Mutations in an antibody Fv designed against the DTX2 WWE domain

The target is the WWE domain of human probable E3 ubiquitin-protein ligase DTX2.

Target sequence: SLVQVYTSPAAVAVWEWQDGLGTWHPYSATVCSFIEQQFVQQKGQRFGLGSLAHSIPLGQADPSLAPYIIDLPSWTQFRQDTGTMRAVRR

Starting Fv, numbered sequentially along each chain: VH: QITLKESGPTLVKPTQTLTLTCTVSGFSVSSSVVHWIRQPPGKALEWLGVILGSGYTRYNAAFMSRLTITKDNSKNQVVLTMNNMDPVDTATYYCARYGGRIMAFAYWGQGTLVTVSS VL: DIQMTQSPSSLSASVGDRVTITCKASQDIDDYLAWYQQKPGKAPKLLIYDASNRATGVPDRFSGSGYGTDFTFTISSLQPEDIATYFCQQLASSPYTFGQGTKLEIK

Predicted complex (target, then binder):
């Protein structure tokens, strides 16, 4: 099933953001999976459901992250209400 | 190897539109964040706006009614367009970039002085 | 907008002196503060990021400290090549505002 394929990826990507002290913090498992799905989708061009092709709205995976997007091409987490930027890595 | 260079007119008349081009080398505008900043003679630097790798833009509210930042990934260029220029807009204009993980402007172009006068 | 207030606006000091410049933010910016050096006719050069970290290749005599609203930039032993204008900049919230600058001259 799709659940079985989805739950056993060999190299499960952990996405992290860097805080102002330089420390890297992983996103939650749910958010990591959401980012990874969008990352694979943009490389394969499989799903571009009217969203910005290169931006990932994190609020869709976790409502507490509603102001944040990931700008995949520039590897940047961007807070839309303030403009604060943080580095992202995979 | 990372360089940015501003190009465009050095003299503009009031009410005209300014177009400046930032040509970059050593990195791709398709995967980077590029900002525009200006400095009036003898005054503080002013941040104008930013364009992200995706093409998402954010502008300083003081200029947003007349400011547009665009890019051309194939030419590796970022373009600043500012309408309705006024003598107070006389400044050196810079494009700049963060230093990778460093969220501060580690890379600047040399700047181009734009004079607005009749 | 977050306002950045630098002091002093100008400073004259002798080679070997300890120089201190301050920058105050109108709102809490945590440590999202950078310091730049700018010489006449040149683009700014990044010296300090995240309030206290020296950028690559920046001499040990340059340092920064602070958190919240009050920030300090120090040159521990002034050298002749340090004549320049120094700026702080907040990077917590757009517009990413700069201080008015401190013009440093050597006696």
């Amino acid at each position: 099933s799709l659940v079985q394929v989805y739950t056993s990826p060999a190299a499960v990507a952990v996405w992290e953001w860097q805080d102002g002290l330089g420390t890297w913090h992983p996103y939650s498992a749910t958010v990591c999976s959401f980012i990874e799905q969008q990352f694979v989708q943009q490389k394969g061009q499989r799903f571009g459901l009217g969203s910005l092709a290169h931006s990932i709205p994190l609020g869709q995976a976790d409502p507490s992250l509603a102001p944040y997007i990931i700008d995949l091409p520039s590897w940047t987490q961007f807070r839309q209400d303030t403009g604060t930027m943080r580095a992202v890595r995979r | 190897q990372i360089t940015l260079k501003e190009s465009g007119p050095t003299l503009v008349k009031p009410t005209q539109t300014l177009t400046l081009t930032c040509t970059v080398s050593g990195f791709s505008v398709s995967s980077s964040v590029v900002h525009w900043i200006r400095q009036p003679p003898g005054k503080a630097l002013e941040w104008l706006g930013v364009i992200l790798g995706s093409g998402y833009t954010r502008y300083n509210a003081a200029f947003m009614s007349r400011l547009t930042i665009t890019k051309d990934n194939s030419k590796n260029q970022v373009v600043l367009t500012m309408n309705n220029m006024d003598p107070v807009d006389t400044a050196t204009y810079y494009c700049a970039r963060y230093g990778g993980r460093i969220m501060a402007f580690a890379y600047w172009g040399q700047g181009t002085l734009v004079t607005v006068s009749s | 907008d977050i306002q950045m207030t630098q002091s002093p606006s100008s400073l004259s000091a002798s080679v070997g002196d300890r120089v201190t410049i301050t920058c105050k933010a109108s709102q809490d910016i945590d440590d999202y503060l950078a310091w730049y050096q700018q010489k006449p006719g040149k683009a700014p050069k990044l010296l300090i990021y995240d309030a206290s970290n020296r950028a690559t290749g920046v001499p040990d005599r340059f340092s920064g400290s602070g958190y919240g609203t009050d920030f300090t930039f120090t040159i521990s032993s002034l050298q002749p090549e340090d004549i320049a204008t120094y700026f702080c900049q907040q990077l917590a919230s757009s517009p990413y505002t700069f201080g008015q600058g401190t013009k440093l001259e050597i006696k």

All structures and binding changes are computed predictions, not measurements.

Trial 1 combines VH S31T with VL A92G. VH S31 grazes target P73 and S74, and the VL A92 backbone hydrogen-bonds to target T84. The result is a predicted loss, with no reliable placement of the Fv. Glycine may loosen the VL loop, although its effect is not isolated.

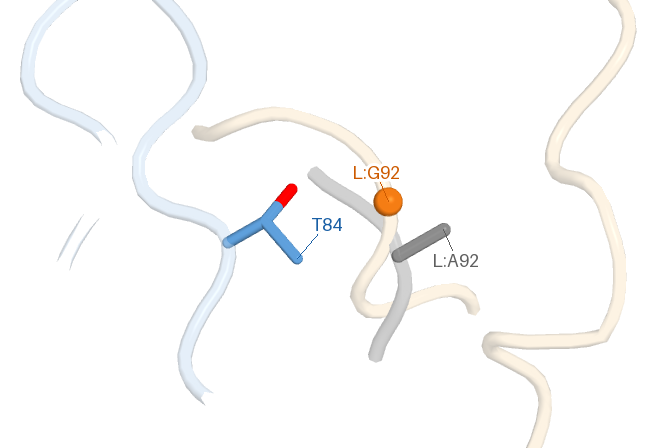
VL A92G beside target T84, with the old side chain in gray, the new in orange and the target in blue. Each close-up shows one of several predicted models, with close polar atoms joined by dashes; the text counts only contacts that most of the models share.

Trial 2 tests VH S31T/R101E. VH R101 lies against target W24, near the like charge of target R89. Predicted binding is essentially unchanged. VH E101 keeps the W24 contact, VH T31 meets target P73, and VL D50 gains a salt bridge to target R86. Contacts lost elsewhere may offset any relief of charge repulsion.

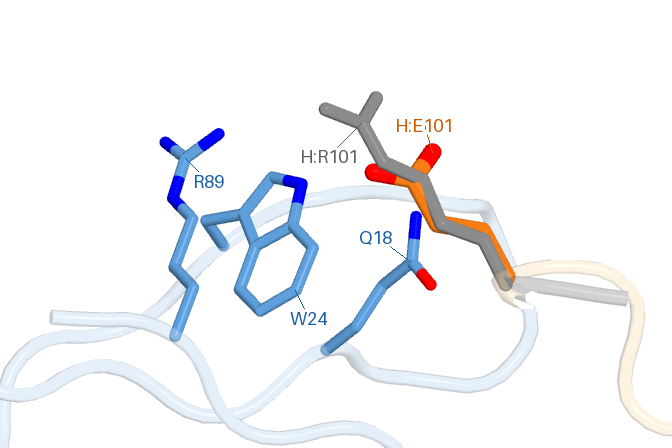
VH R101E with target Q18, W24 and R89.

Trial 3 pairs VH S31T with VL S93D, replacing a VL serine that hydrogen-bonds to the target T82 backbone. The pair is predicted to impair binding. The complex is too uncertain for its contacts to explain why.

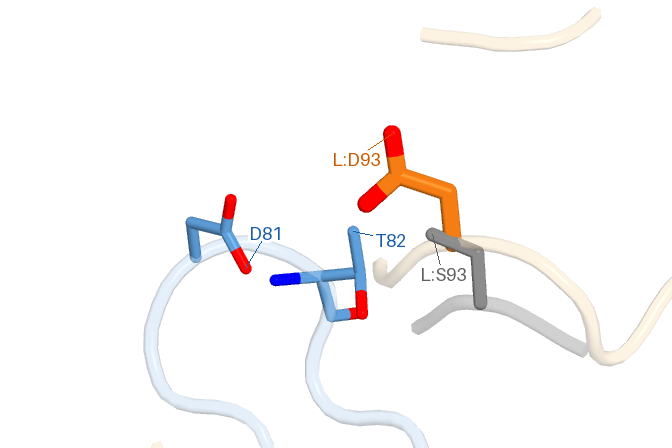
VL S93D with target D81 and T82.

Trial 4 introduces VH S30V/S31L/S32N/R101Q. The serines skim target P73 and S74, while the arginine contacts target W24. A predicted loss follows, without a dependable binding geometry. Larger side chains may crowd CDR-H1, but no single mutation can be blamed.

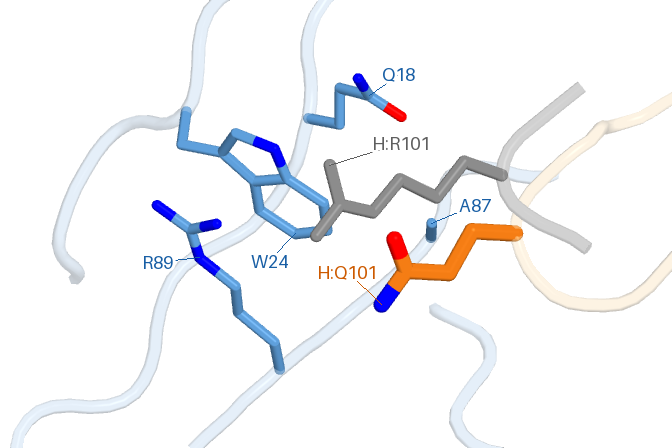
VH R101Q with target Q18, W24, A87 and R89.

Trial 5 makes VH S31T/Y98F, removing the hydroxyl from a tyrosine that rests on target M85. The predicted loss is slight. The modelled complex is unreliable, leaving the hydroxyl's role unclear.

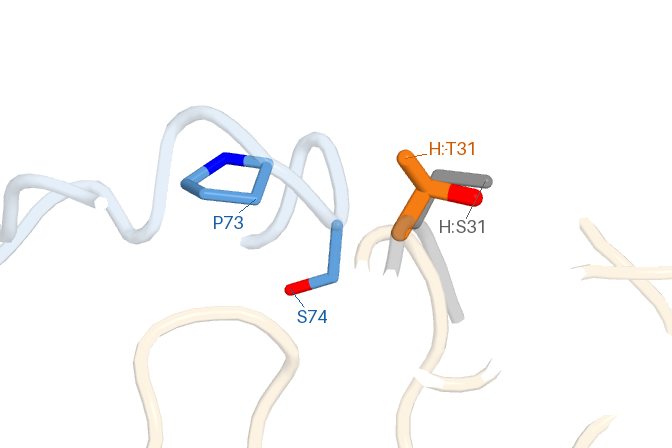
VH S31T with target P73 and S74.

Trial 6 tests VL I29V/S93D. VL I29 has no consistent target contact, whereas VL S93 bonds to the target T82 backbone. The prediction stays level with the parent. VL D93 lies against T82 without that hydrogen bond, and VL D31 gains one to the target G20 backbone, which may compensate.

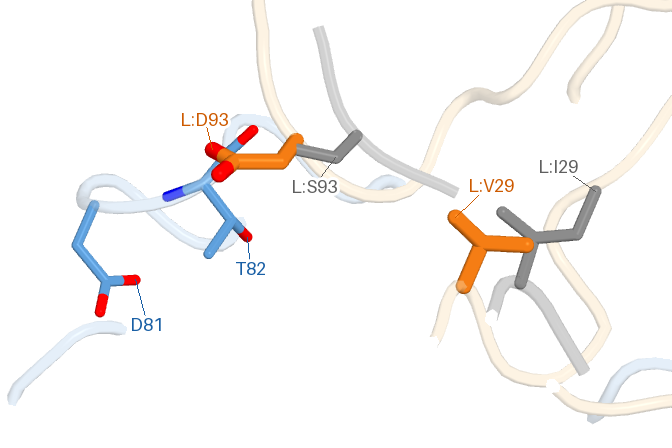
VL I29V/S93D with target D81 and T82.

Trial 7 combines VH S31T/Y98F with VL I29V/S94A. VL S94 bonds to the target T82 backbone through both its own backbone and its hydroxyl. Little change in binding is predicted. VL A94 preserves the backbone bond, VH F98 still meets target M85, and VL D31 gains a salt bridge to target R86. The lost hydroxyls appear dispensable in this combination.

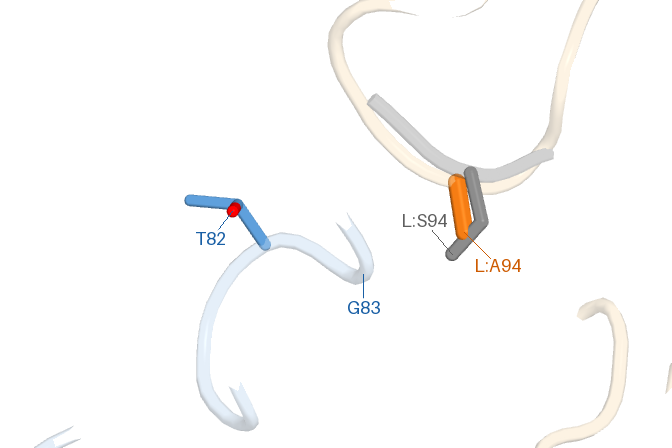
VL S94A with target T82 and G83.

Trial 8 introduces VH S31L/L52R/Y56P/R101W. In the parent, VH L52 nestles among target D71, F78 and M85, and VH Y56 also touches F78. The set is predicted to impair binding severely, and the Fv cannot be placed with confidence. Arginine may suit this largely nonpolar patch poorly, and proline may distort CDR-H2, though neither is tested alone.

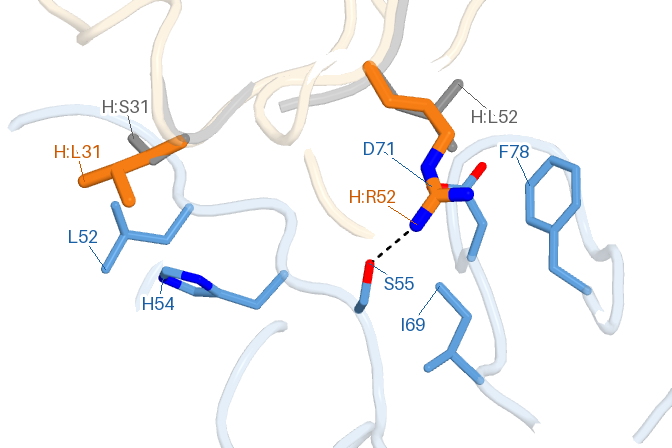
VH S31L/L52R with target L52, H54, S55, I69, D71 and F78, the parent overlaid on the variant's pose.

Trial 9 joins VH Y98F and VL S94A, at residues contacting target M85 and T82, respectively. This gives a predicted loss and no trustworthy structure. Both mutations were tolerated in trial 7, so their effect seems to depend on the accompanying changes.

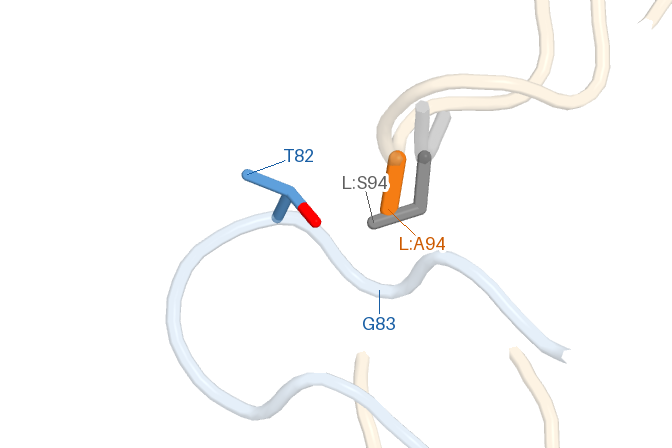
VL S94A with target T82 and G83.

Trial 10 tests VH Y56L/R58L. Both original residues touch target F78, and the arginine also contacts target G83 and hydrogen-bonds to the backbone of target Q80 and D81. Predicted binding holds about steady. Both leucines retain the F78 contact, but the hydrogen bonds disappear. New interactions, between VH R101 and target Q18 and between VL D31 and target R86, may make up for them.

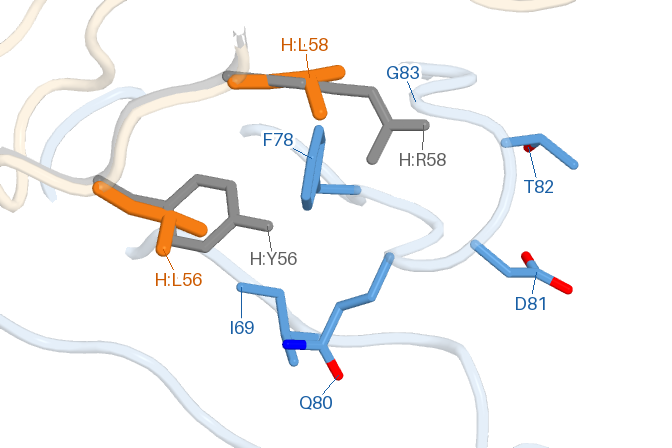
VH Y56L/R58L with target I69, F78 and Q80 to G83.

Trial 11 combines VH S31T/V34M/R101T with VL S94A. VH V34 makes no persistent target contact, while VH R101 adjoins target W24 and R89, and VL S94 bonds to target T82. The combination is predicted to improve binding and replaces the starting design as the parent. VH T101 only brushes target Q18 and A87, VH M34 makes no regular contact, and VL A94 keeps the backbone bond. Some contacts with target M85 and A87 are lost, so the interface offers no clear explanation. Removing a positive charge near R89 may help, but trials 2, 4 and 8 also removed it without benefit.

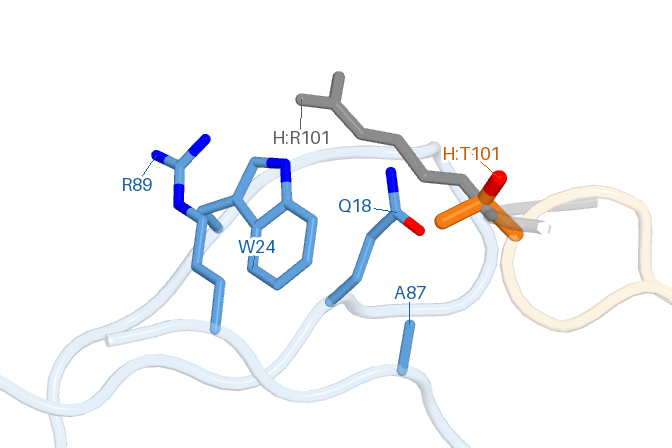
VH R101T with target Q18, W24, A87 and R89.

Trial 12 pairs VH Y56V with VL S93Y. In this parent, VH Y56 contacts target I69 and F78 and hydrogen-bonds to target Q80, while VL S93 sits against target T82. The outcome is a predicted gain, and both mutations are carried forward. VH V56 retains only the I69 contact, and VL Y93 lies on T82. Valine may fit the aliphatic I69 well, and the tyrosine ring may cover T82 more fully, but their contributions cannot be separated.

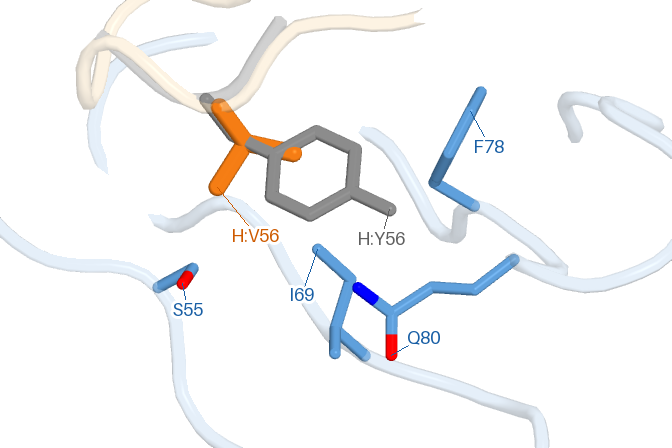
VH Y56V with target S55, I69, F78 and Q80.

Trial 13 makes VH Y98F and VL Y93D, changing tyrosines that contact target M85 and T82, respectively. A large predicted loss results. Both replacements keep those contacts, but others shift, with VH S54 leaving target P73 and VL Y32 leaving target G20. Aspartate covers less surface than tyrosine and is costly to desolvate, which could matter, as could the missing VH hydroxyl.

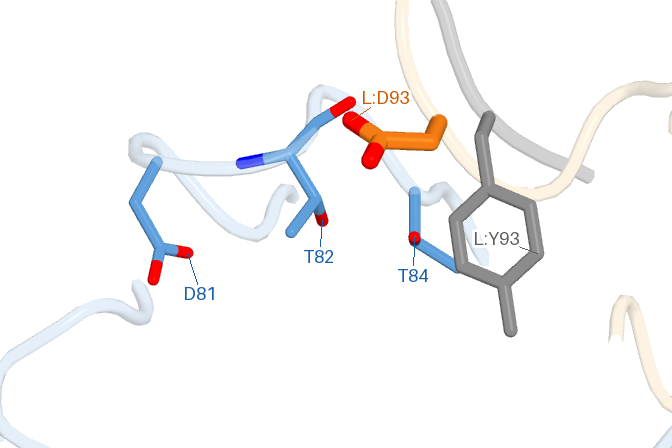
VL Y93D with target D81, T82 and T84.

Trial 14 tests VH R58K alone. The arginine contacts target F78, T82 and G83 and bonds to the backbone of target Q80 and D81. Lysine is predicted to improve binding slightly, and this variant becomes the parent. VH K58 keeps the F78 and G83 contacts and the Q80 bond, giving up the rest. Fewer contacts do not explain a gain, though the slimmer lysine tip may fit this loop more easily.

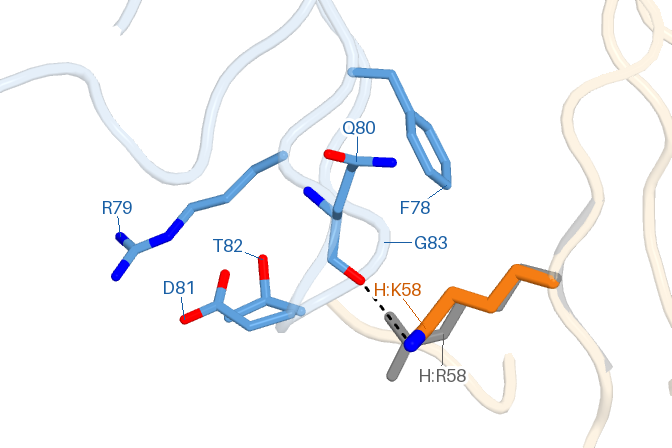
VH R58K with target F78 to G83.

Trial 15 introduces VH G53F/V56F. The glycine backbone hydrogen-bonds to target D71, and the valine touches target I69. The predicted loss is large, with no credible bound arrangement. Since VH position 56 previously accommodated tyrosine, the likelier cause is F53, which may crowd the approach to D71 or alter the loop's turn.

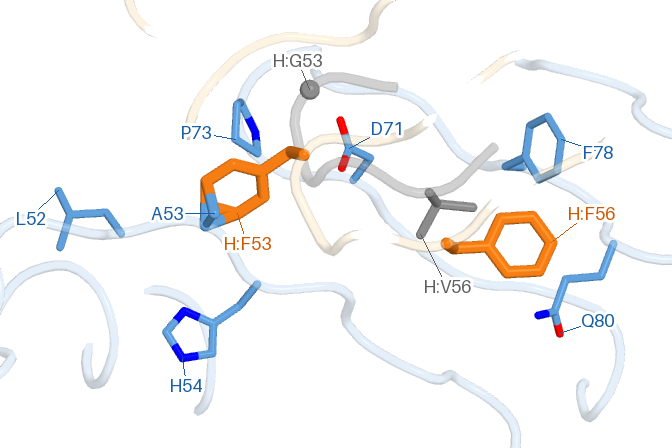
VH G53F/V56F with target residues including H54, D71, P73 and F78.

Trial 16 makes the reversion VH T31S, at a residue lightly touching target P73 and S74. Predicted binding is about the same, and the parent is retained. Serine makes the same glancing contacts, although VL Y67 parts from target L21. The threonine methyl therefore appears to contribute little.

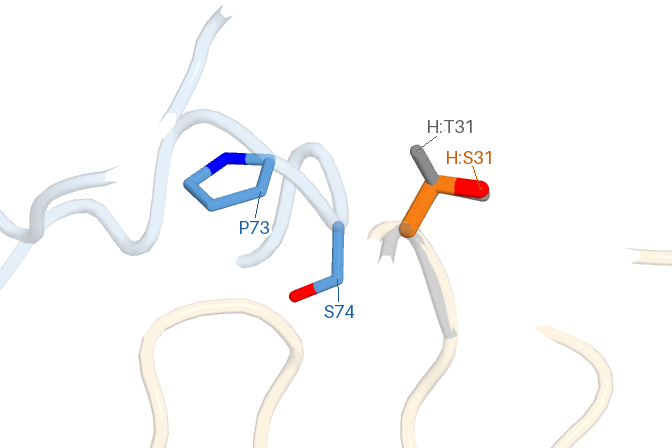
VH T31S with target P73 and S74.

The best design comes from trial 14 and carries VH S31T/V34M/Y56V/R58K/R101T and VL S93Y/S94A. It shows a large predicted gain over the start, and its interface is modelled with moderate confidence.

Final Fv: VH: QITLKESGPTLVKPTQTLTLTCTVSGFSVSTSVMHWIRQPPGKALEWLGVILGSGVTKYNAAFMSRLTITKDNSKNQVVLTMNNMDPVDTATYYCARYGGTIMAFAYWGQGTLVTVSS VL: DIQMTQSPSSLSASVGDRVTITCKASQDIDDYLAWYQQKPGKAPKLLIYDASNRATGVPDRFSGSGYGTDFTFTISSLQPEDIATYFCQQLAYAPYTFGQGTKLEIK

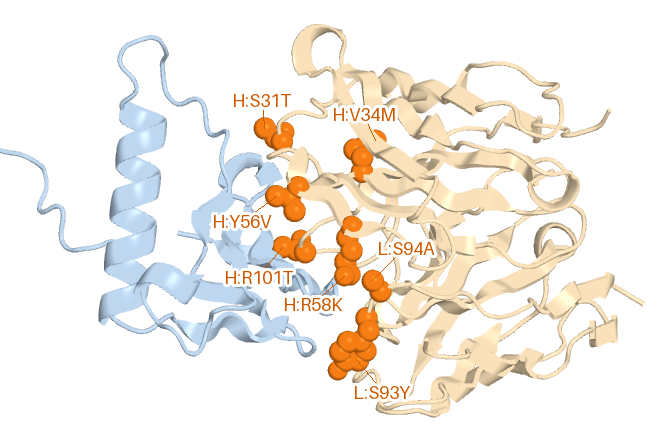
The final complex, with the target in pale blue, the Fv in pale orange and side chains that differ from the start as orange spheres.

Against this target, the predictions favor a compact CDR-H2, with glycine at VH 53 and serine at VH 54 hydrogen-bonding to target D71. Nonpolar and aromatic side chains cover the neighboring patch: VH L52 on target F78, VH V56 on target I69, and VH V33, VH Y98 and VL Y96 on target M85. At VH 58, lysine is slightly preferred to arginine, lying along F78 and reaching the target Q80 backbone.

The favored VL engages target T82 to T84 through backbone hydrogen bonds from A92 and A94 and through the Y96 hydroxyl, with tyrosine at VL 93 covering T82. VL D31 and Y32 meet target G20, Y32 also bonds to target R86, and VL framework residue Y67 touches target L21. Either serine or threonine serves at VH 31, and a small neutral residue is favored at VH 101, although only as part of a combined change.

The predictions argue against bulk at VH 53, arginine at VH 52, proline at VH 56, larger residues across VH 30 to 32, glycine at VL 92 and aspartate in place of VL Y93, and VH Y98F never accompanies a predicted gain. Each of these cautions rests on variants carrying more than one mutation.